# Fitting a minibinder to a bacterial SCO family protein

A valine sat at the heart of this site, with methionines and prolines nearby and charged residues around the rim. It belongs to our target, an SCO family protein from a Myxococcales bacterium, of which the sequence here may be one domain.

Target: MIPLLWLACAEQPPTVTAPVTPPVGEEAAAPSMYELEVPLTASDGTATTLDVHRGHPVLVSMFYASCHSACPMLVQKVRAFEETLDDPTRADLRVLLVSLDPARDDPAALQEAAQRYGADPARWVLAVPPEDRVRELAAVMGIQYRPGADGEIHHTSTLVLLDADGHPIARSEGADGSTESLRSALVELGS

Starting binder, 64 residues: QRYRFTEEEARRFWNFLKSFGPYEIFKDDEENFKEFYEYVKKNYPEYKSYSLNERVRLFLKFLQ

The predicted pose of the binder on its target:
């Protein structure tokens, strides 16, 4: 028979405790777009992720390869913006265009679009997500889209500027809208 | 990458989405945030942690 007193003493030595619950009010890191787990296939057929440009500022938007009006205008807006930057800033800036239309946008379609856009493969990535992830990514980016006639997709033309860790720091609306907010944010990032 | 969906984290997530786009729901920001957080409390237990993907899916359901 073991005395109850000795059982209590035998349990005194602490073991490694359960995982610590974070305190209420502890500062949490701001969400990053790179925390959104979306597998991508790049135009060269390679597997990548939304963080393909981590370590660099990134302009991100959504498009689809058979878009013949709004997407070329958006791309021209990006290229014109790049030309307003000094050489070090332009060389550091990256571009990520993610397809809204995985059913039609295979790597060959994306490669043809990249050539049509004159996209610099050193700084630009065109990629496609799985079909079931398009809505999630569009929701985060604030891109609204809906099907139109004859295989068209009507969508907002939004550019989002991310910092090196994937936090949104500026945006520009419309295929021909001002890019001044993007330039101001890049200048502040460099400070 | 995973956080508890406390009121403080729900506000950070709400502001994160707001920084990206002009969803109609952000026009009445404080009232609609209160409704969103009541939805979070009802549907997502406070003691668990959630990925950004899971929080985005909850937000999309809330919009329905």
């Amino acid at each position: 028979m073991i005395p109850l007193l000795w059982l209590a003493c035998a349990e005194q030595p602490p073991t490694v405790t359960a995982p610590v619950t974070p305190p209420v009010g502890e500062e949490a890191a701001a969400p990053s777009m790179y925390e959104l787990e979306v597998p991508l296939t790049a135009s060269d057929g390679t597997a990548t992720t939304l963080d393909v440009h981590r370590g660099h500022p990134v302009l991100v938007s959504m498009f689809y390869a058979s878009c013949h009006s709004a997407c070329p205008m958006l791309v021209q807006k990006v290229r014109a913006f790049e030309e307003t930057l000094d050489d070090p800033t332009r060389a550091d800036l990256r571009v990520l265009l993610v397809s809204l239309d995985p059913a039609r946008d295979d790597p060959a379609a994306l490669q043809e679009a990249a050539q049509r856009y004159g996209a610099d493969p050193a700084r630009w990535v065109l990629a496609v997500p799985p079909e079931d992830r398009v809505r999630e990514l569009a929701a985060v980016m604030g891109i609204q889209y809906r099907p139109g006639a004859d295989g068209e997709i009507h969508h907002t033309s939004t550019l989002v500027l991310l910092d090196a860790d994937g936090h949104p720091i500026a945006r520009s609306e419309g295929a021909d809208g001002s890019t001044e907010s993007l330039r101001s944010a890049l200048v502040e990032l460099g400070s | 990458q995973r956080y508890r969906f406390t009121e403080e984290e729900a506000r950070r997530f709400w502001n994160f989405l707001k920084s990206f786009g002009p969803y109609e729901i952000f026009k009445d920001d404080e009232e609609n945030f209160k409704e969103f957080y009541e939805y979070v409390k009802k549907n997502y237990p406070e003691y668990k942690s959630y990925s950004l993907n899971e929080r985005v899916r909850l937000f999309l359901k809330f919009l329905q």

Every structure and effect we will discuss came from a computer prediction, and none was measured.

That valine was V140. From its first helix, the starting binder laid F16, L17 and F20 against it. From the third helix, V56 joined them, while L52 and N53 met the target's stretch from E35 to E37. The binder's Y23, in a loop, rested on the target's A139.

## 1. Y3F + R12L + F16T + P22N

Y3F + R12L + F16T + P22N was strongly disfavored by the calculation, so the starting design stayed. The variant could not be placed reliably on the target. The binder's Y3 and P22 had only grazed the surface, and R12 had leaned on the target's A28. F16, though, had covered the target's P31, S32, V140 and P168. A small, polar threonine would leave much of that patch bare, which makes it a plausible culprit among the four mutations.

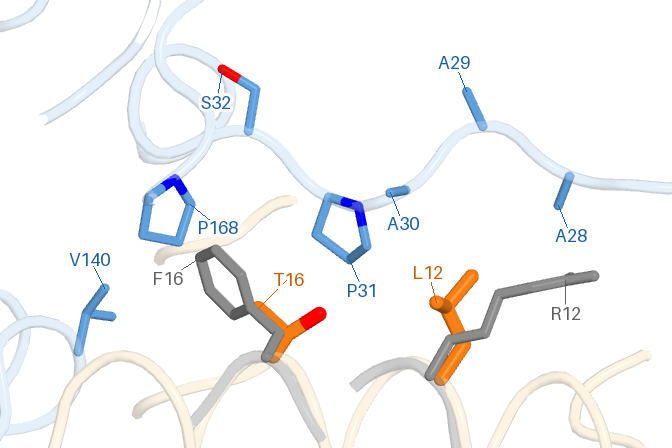
F16T and R12L are laid onto the earlier pose near the target's A28, P31, V140 and P168, with old side chains gray, new ones orange and target residues blue. Each close-up shows one of several predicted models, with close polar atoms joined by dashes; the discussion ignores those that don't recur across predictions.

## 2. Y3D + E8P + F16I + Y23F

With Y3D + E8P + F16I + Y23F, predicted binding was sharply reduced, and the variant was dropped. No dependable pose emerged, and there were several suspects. Isoleucine kept position 16 hydrophobic but lacked the broad ring. Y23F removed the hydroxyl that probably supplied a hydrogen bond to the backbone of the target's A139. And although E8 had no lasting contact, proline there could disrupt the binder's first helix.

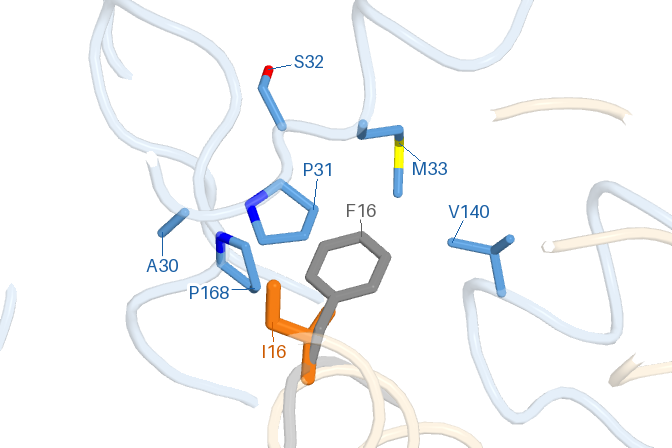
F16I is overlaid on the earlier pose beside the target's P31, S32, M33, V140 and P168.

## 3. Q1I + L52I

Q1I + L52I gave a poorer predicted binder, with an uncertain pose, and was not kept. The binder's Q1 had merely brushed the target's E35 and E37, whereas L52 had nestled against P31, E35 and L36. Isoleucine branches closer to the backbone than leucine and suits a helix less well. Shape may therefore have mattered at position 52, although Q1I could have contributed.

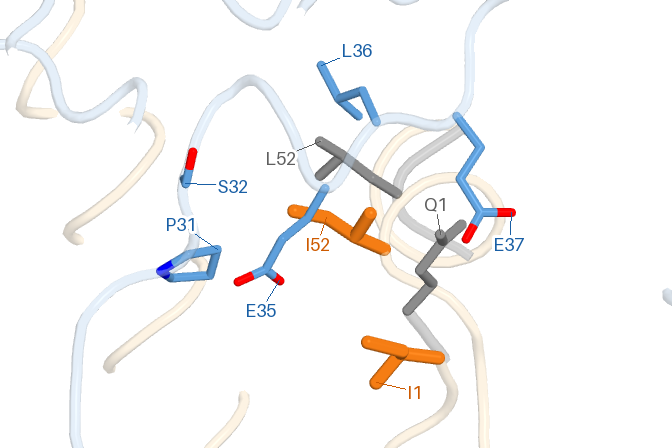
L52I and Q1I are shown with the target's P31, S32, E35, L36 and E37.

## 4. R12E + L52D

The calculation heavily disfavored R12E + L52D, leaving the starting design in place. The variant had no trustworthy pose. Aspartate at binder position 52 would bring a negative charge to the hydrophobic P31 and L36 of the target, right beside the acidic E35. R12E added further negative charge near this acidic region. Either could have hurt.

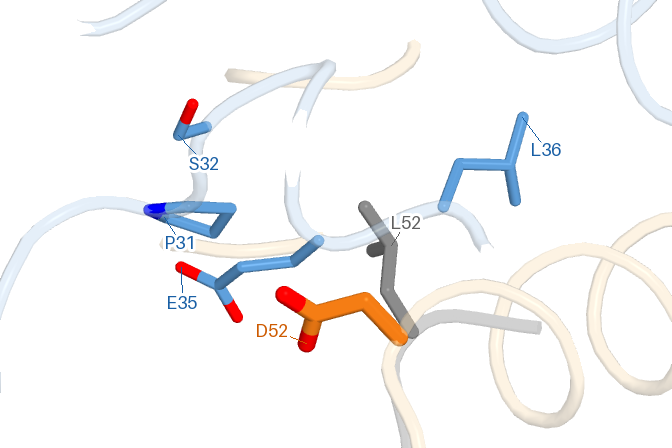
L52D is placed on the earlier pose next to the target's P31, S32, E35 and L36.

## 5. E24K

E24K alone produced a much poorer predicted binder and was set aside. The binder's E24 lay in a loop with no persistent target contact, yet reversing its charge left no reliable pose. The contacts did not explain this result.

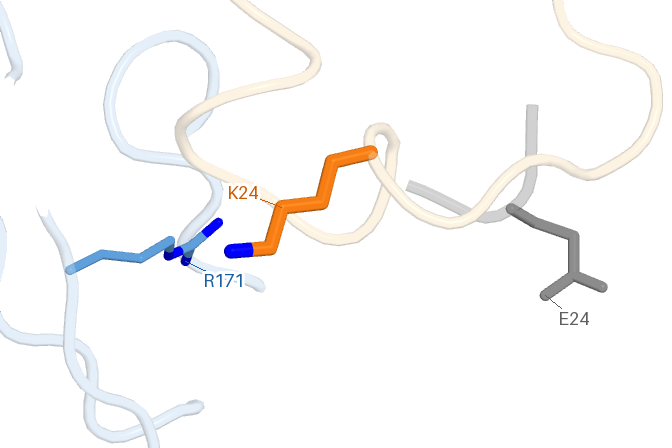
E24K is superimposed on the earlier pose, with the target's R171 drawn.

## 6. S19A + F20M

Predicted binding was greatly improved by S19A + F20M, and this became the best design so far. The binder's F20 had sat among the target's M33, V140, M141, V160 and P168. Methionine retained these partners and also reached L162, perhaps because a flexible chain follows this hydrophobic pocket better than a rigid ring.

Next door, S19 had hardly met the target, while A19 settled against P168. The backbone hydrogen bond from position 20 to the target's R171 gave way to bonds from the backbones of K18 and A19. The binder's P22 also gained contact with R171, and R12 left A28. Since the mutations came together, they share the credit.

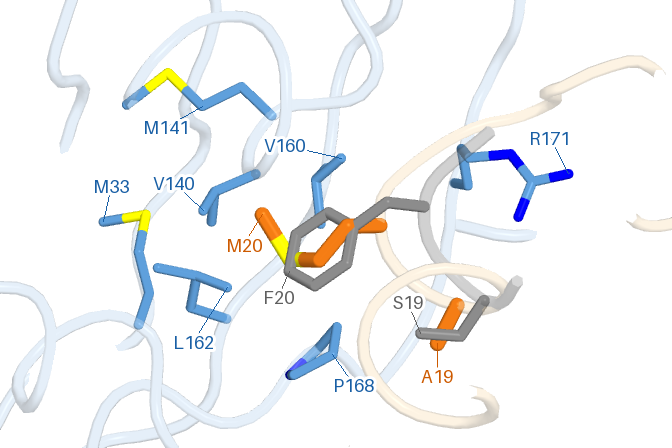
F20M and S19A appear among the target's M33, V140, M141, V160, L162, P168 and R171.

## 7. L52M

L52M was favored by the calculation and was carried forward. Methionine met the same target residues as leucine: P31, E35 and L36. Nearby, the binder's R12 now touched P31, and V56 touched L36. An unbranched hydrophobic chain may have let this whole edge fit more snugly. That reading also agrees with the setbacks involving isoleucine and aspartate here.

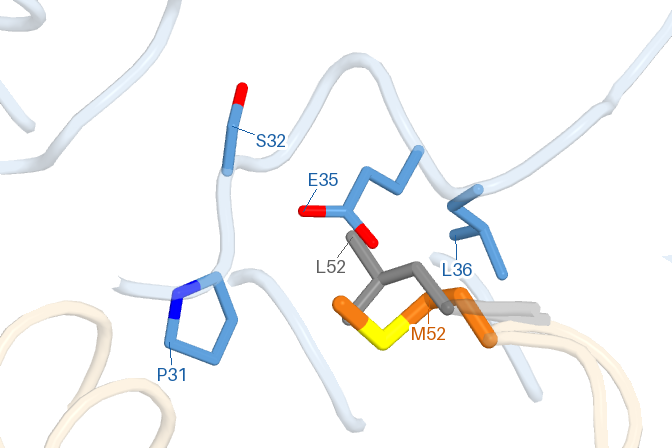
L52M is shown against the target's P31, S32, E35 and L36.

## 8. E8K

After E8K, predicted binding was essentially unchanged, and we stayed with the best design so far. The binder's E8 had been close to the target's E27, a pairing of like charges. Lysine removed that pairing but found no stable partner. Presumably the repulsion had cost little at this peripheral position.

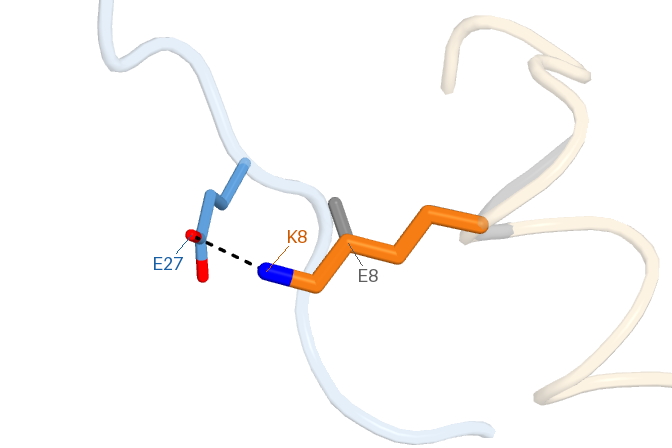
E8K is shown near the target's E27, with the old binder laid onto the new pose.

## 9. R2W + K18E + M52W + N53W

R2W + K18E + M52W + N53W was a far poorer predicted binder and was discarded. Its placement was unresolved. The binder's M52 and N53 had fitted closely along the target's L36 and its neighbors, with N53 hydrogen bonding to the backbone of E37. Adjacent tryptophans may simply have been too bulky there. R2 had no regular contact, and K18 had bonded to the target's R171 through its backbone, which glutamate retains. Still, neither of those mutations could be cleared.

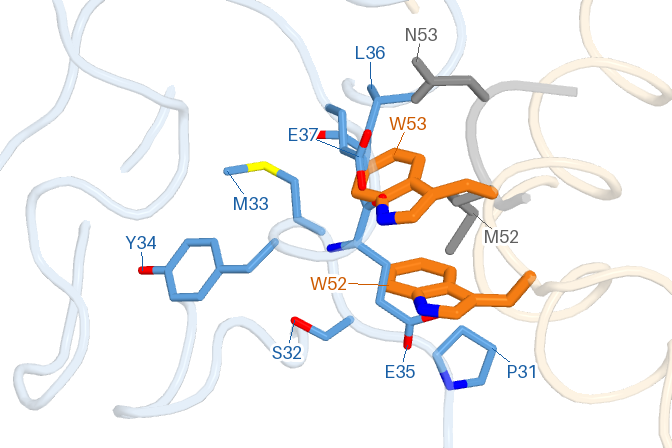
N53W and M52W are laid onto the earlier pose along the target's P31 to E37.

## 10. R12K + F13H + F16Q + R55Q

Predicted binding fell steeply with R12K + F13H + F16Q + R55Q, so none of these was retained. No convincing pose was found. The binder's R12 had lain against the target's E27 and P31, and F13 had skimmed P31. F16Q put a polar amide on the hydrophobic patch, where the ring by now also reached the target's M33. R55Q removed the charge behind a salt bridge to the target's E35. The losses could have compounded one another.

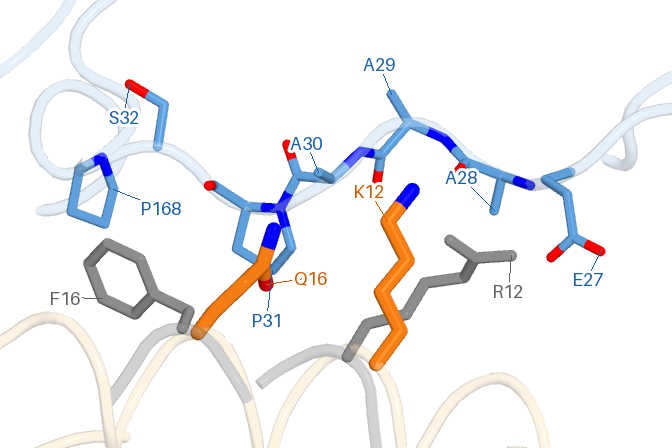
F16Q and R12K are overlaid on the earlier pose near the target's E27, P31, S32 and P168.

## 11. F16H + P22K

F16H + P22K was also strongly disfavored by the calculation and was left behind, without a credible pose. Histidine kept a ring at binder position 16, but a smaller, more polar one. Lysine replaced the compact P22, which had rested on the target's G142 and E173. Every variant lacking F16 had now fared badly. That suggested the phenylalanine was important, although it was never mutated alone.

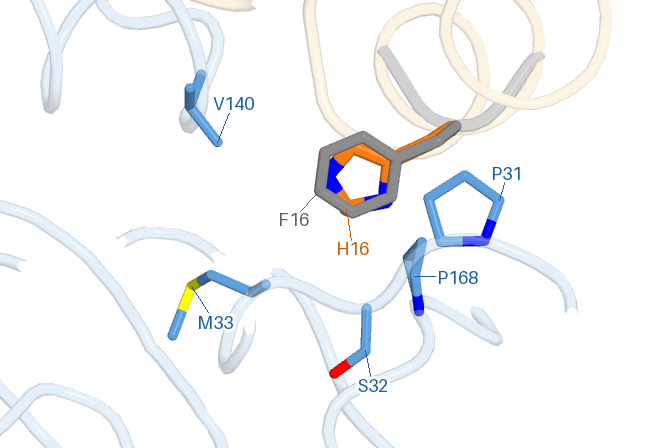
F16H is set on the earlier pose beside the target's P31, S32, M33, V140 and P168.

## 12. N53H

The single mutation N53H greatly reduced predicted binding, and asparagine stayed. The binder's N53 had touched the target's L36 and E37 and hydrogen bonded to the E37 backbone. Histidine instead contacted and bonded to the target's E136, and the pose shifted. The new bond apparently could not make up for the lost one. A small amide seemed to suit this spot, consistent with the earlier tryptophan variant.

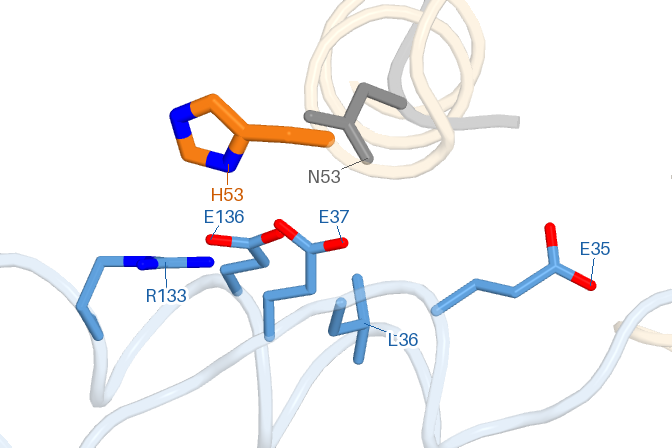
N53H is shown with the target's E35, L36, E37, R133 and E136.

## 13. P22A + E24K + S49K + Y50P

P22A + E24K + S49K + Y50P was a better predicted binder and took over as the best design so far. Unlike proline, alanine has a backbone NH to donate. In a shifted pose, the binder's A22 left the target's G142 and E173, lay against V140 and formed a hydrogen bond with it, backbone to backbone. K24 made a salt bridge to the target's E173. The binder's Y23 gave up its contacts with A139 and G142, and I25 moved onto A139. Positions 49 and 50 had no lasting target contact before or after.

Recall that E24K alone had been strongly disfavored in the starting design. Perhaps lysine needed the rearranged loop to reach its partner, but other positions had changed too, and no trial separated these effects.

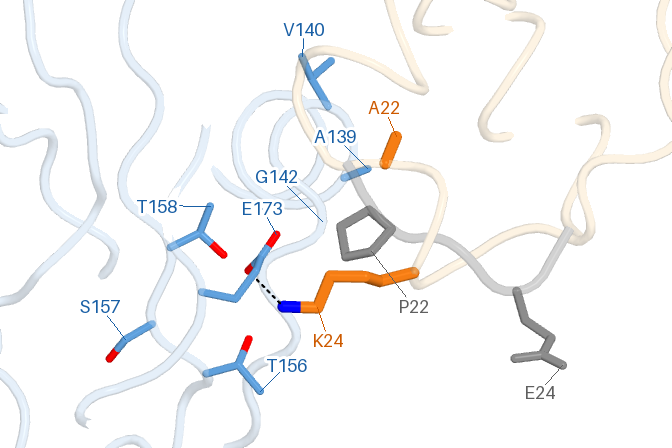
P22A and E24K are shown near the target's A139, V140, G142 and E173, with the old binder laid onto the new pose.

## 14. R2K + A19E

R2K + A19E left predicted binding about level and was not adopted. Binder position 2 still had no regular partner. E19 preserved the contact with the target's P168 and the backbone hydrogen bond to R171, which may explain the tolerance. The binder's K24 gained hydrogen bonds to the target's T158 and the G142 backbone, while N53 lost touch with L36, to no clear net effect.

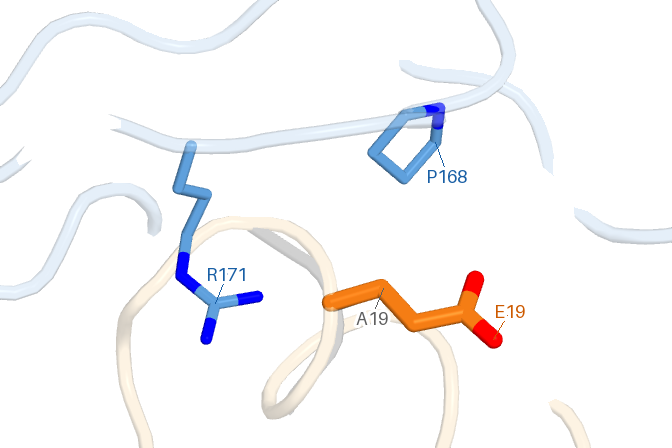
A19E is shown beside the target's P168 and R171.

## 15. R57Q

The calculation was largely indifferent to R57Q, so arginine remained. The binder's R57 had sat near the like charge of the target's R133. Glutamine relieved that and hydrogen bonded to the target's E136. Such polar exchanges may count for little where water competes for the same partners.

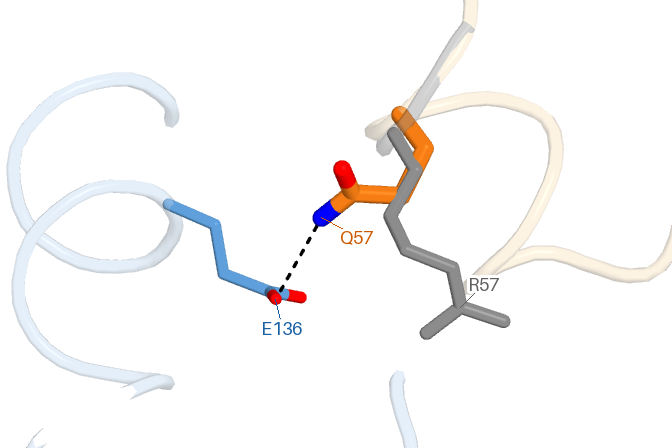
R57Q is shown with the target's E136.

## The final design and what the target wants

The best design overall came from trial 13 and carried S19A + F20M + P22A + E24K + S49K + Y50P + L52M. It was a far better predicted binder than the start, with a confidently modelled interface.

Final binder: QRYRFTEEEARRFWNFLKAMGAYKIFKDDEENFKEFYEYVKKNYPEYKKPSMNERVRLFLKFLQ

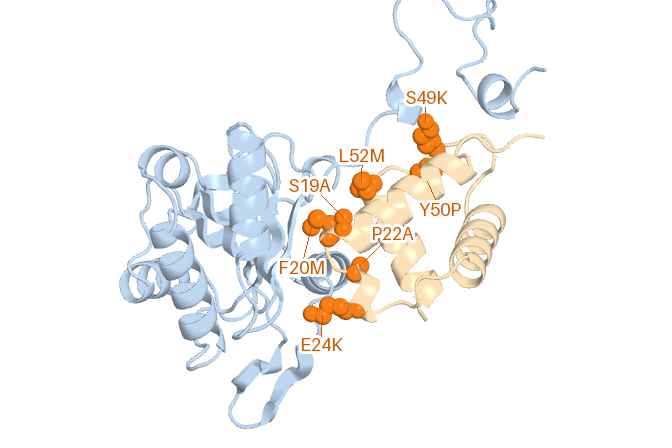
The final complex shows the target in pale blue and the binder in pale orange, with side chains that differ from the start as orange spheres.

The predictions favor a hydrophobic center around the target's V140: phenylalanine at binder position 16 over P31 and P168, methionine at 20 toward M33 and V160, and V56 alongside. Beside the target's L36, they favor flexible methionine at 52 and asparagine at 53, bonded to the E37 backbone.

At the rim, the favored design held the target's R171 through the backbone at 18 and 19, where alanine and glutamate both served. Alanine at 22 bonded to the V140 backbone, and lysine at 24 paired with E173, though that lysine was favored only in combination.

The predictions argue against histidine at 53. More tentatively, since these came with other mutations, they argue against smaller or polar residues at 16, branching near the backbone or negative charge at 52, and tryptophans at 52 and 53. Relieving like charges at 8 or 57 brought no clear predicted gain.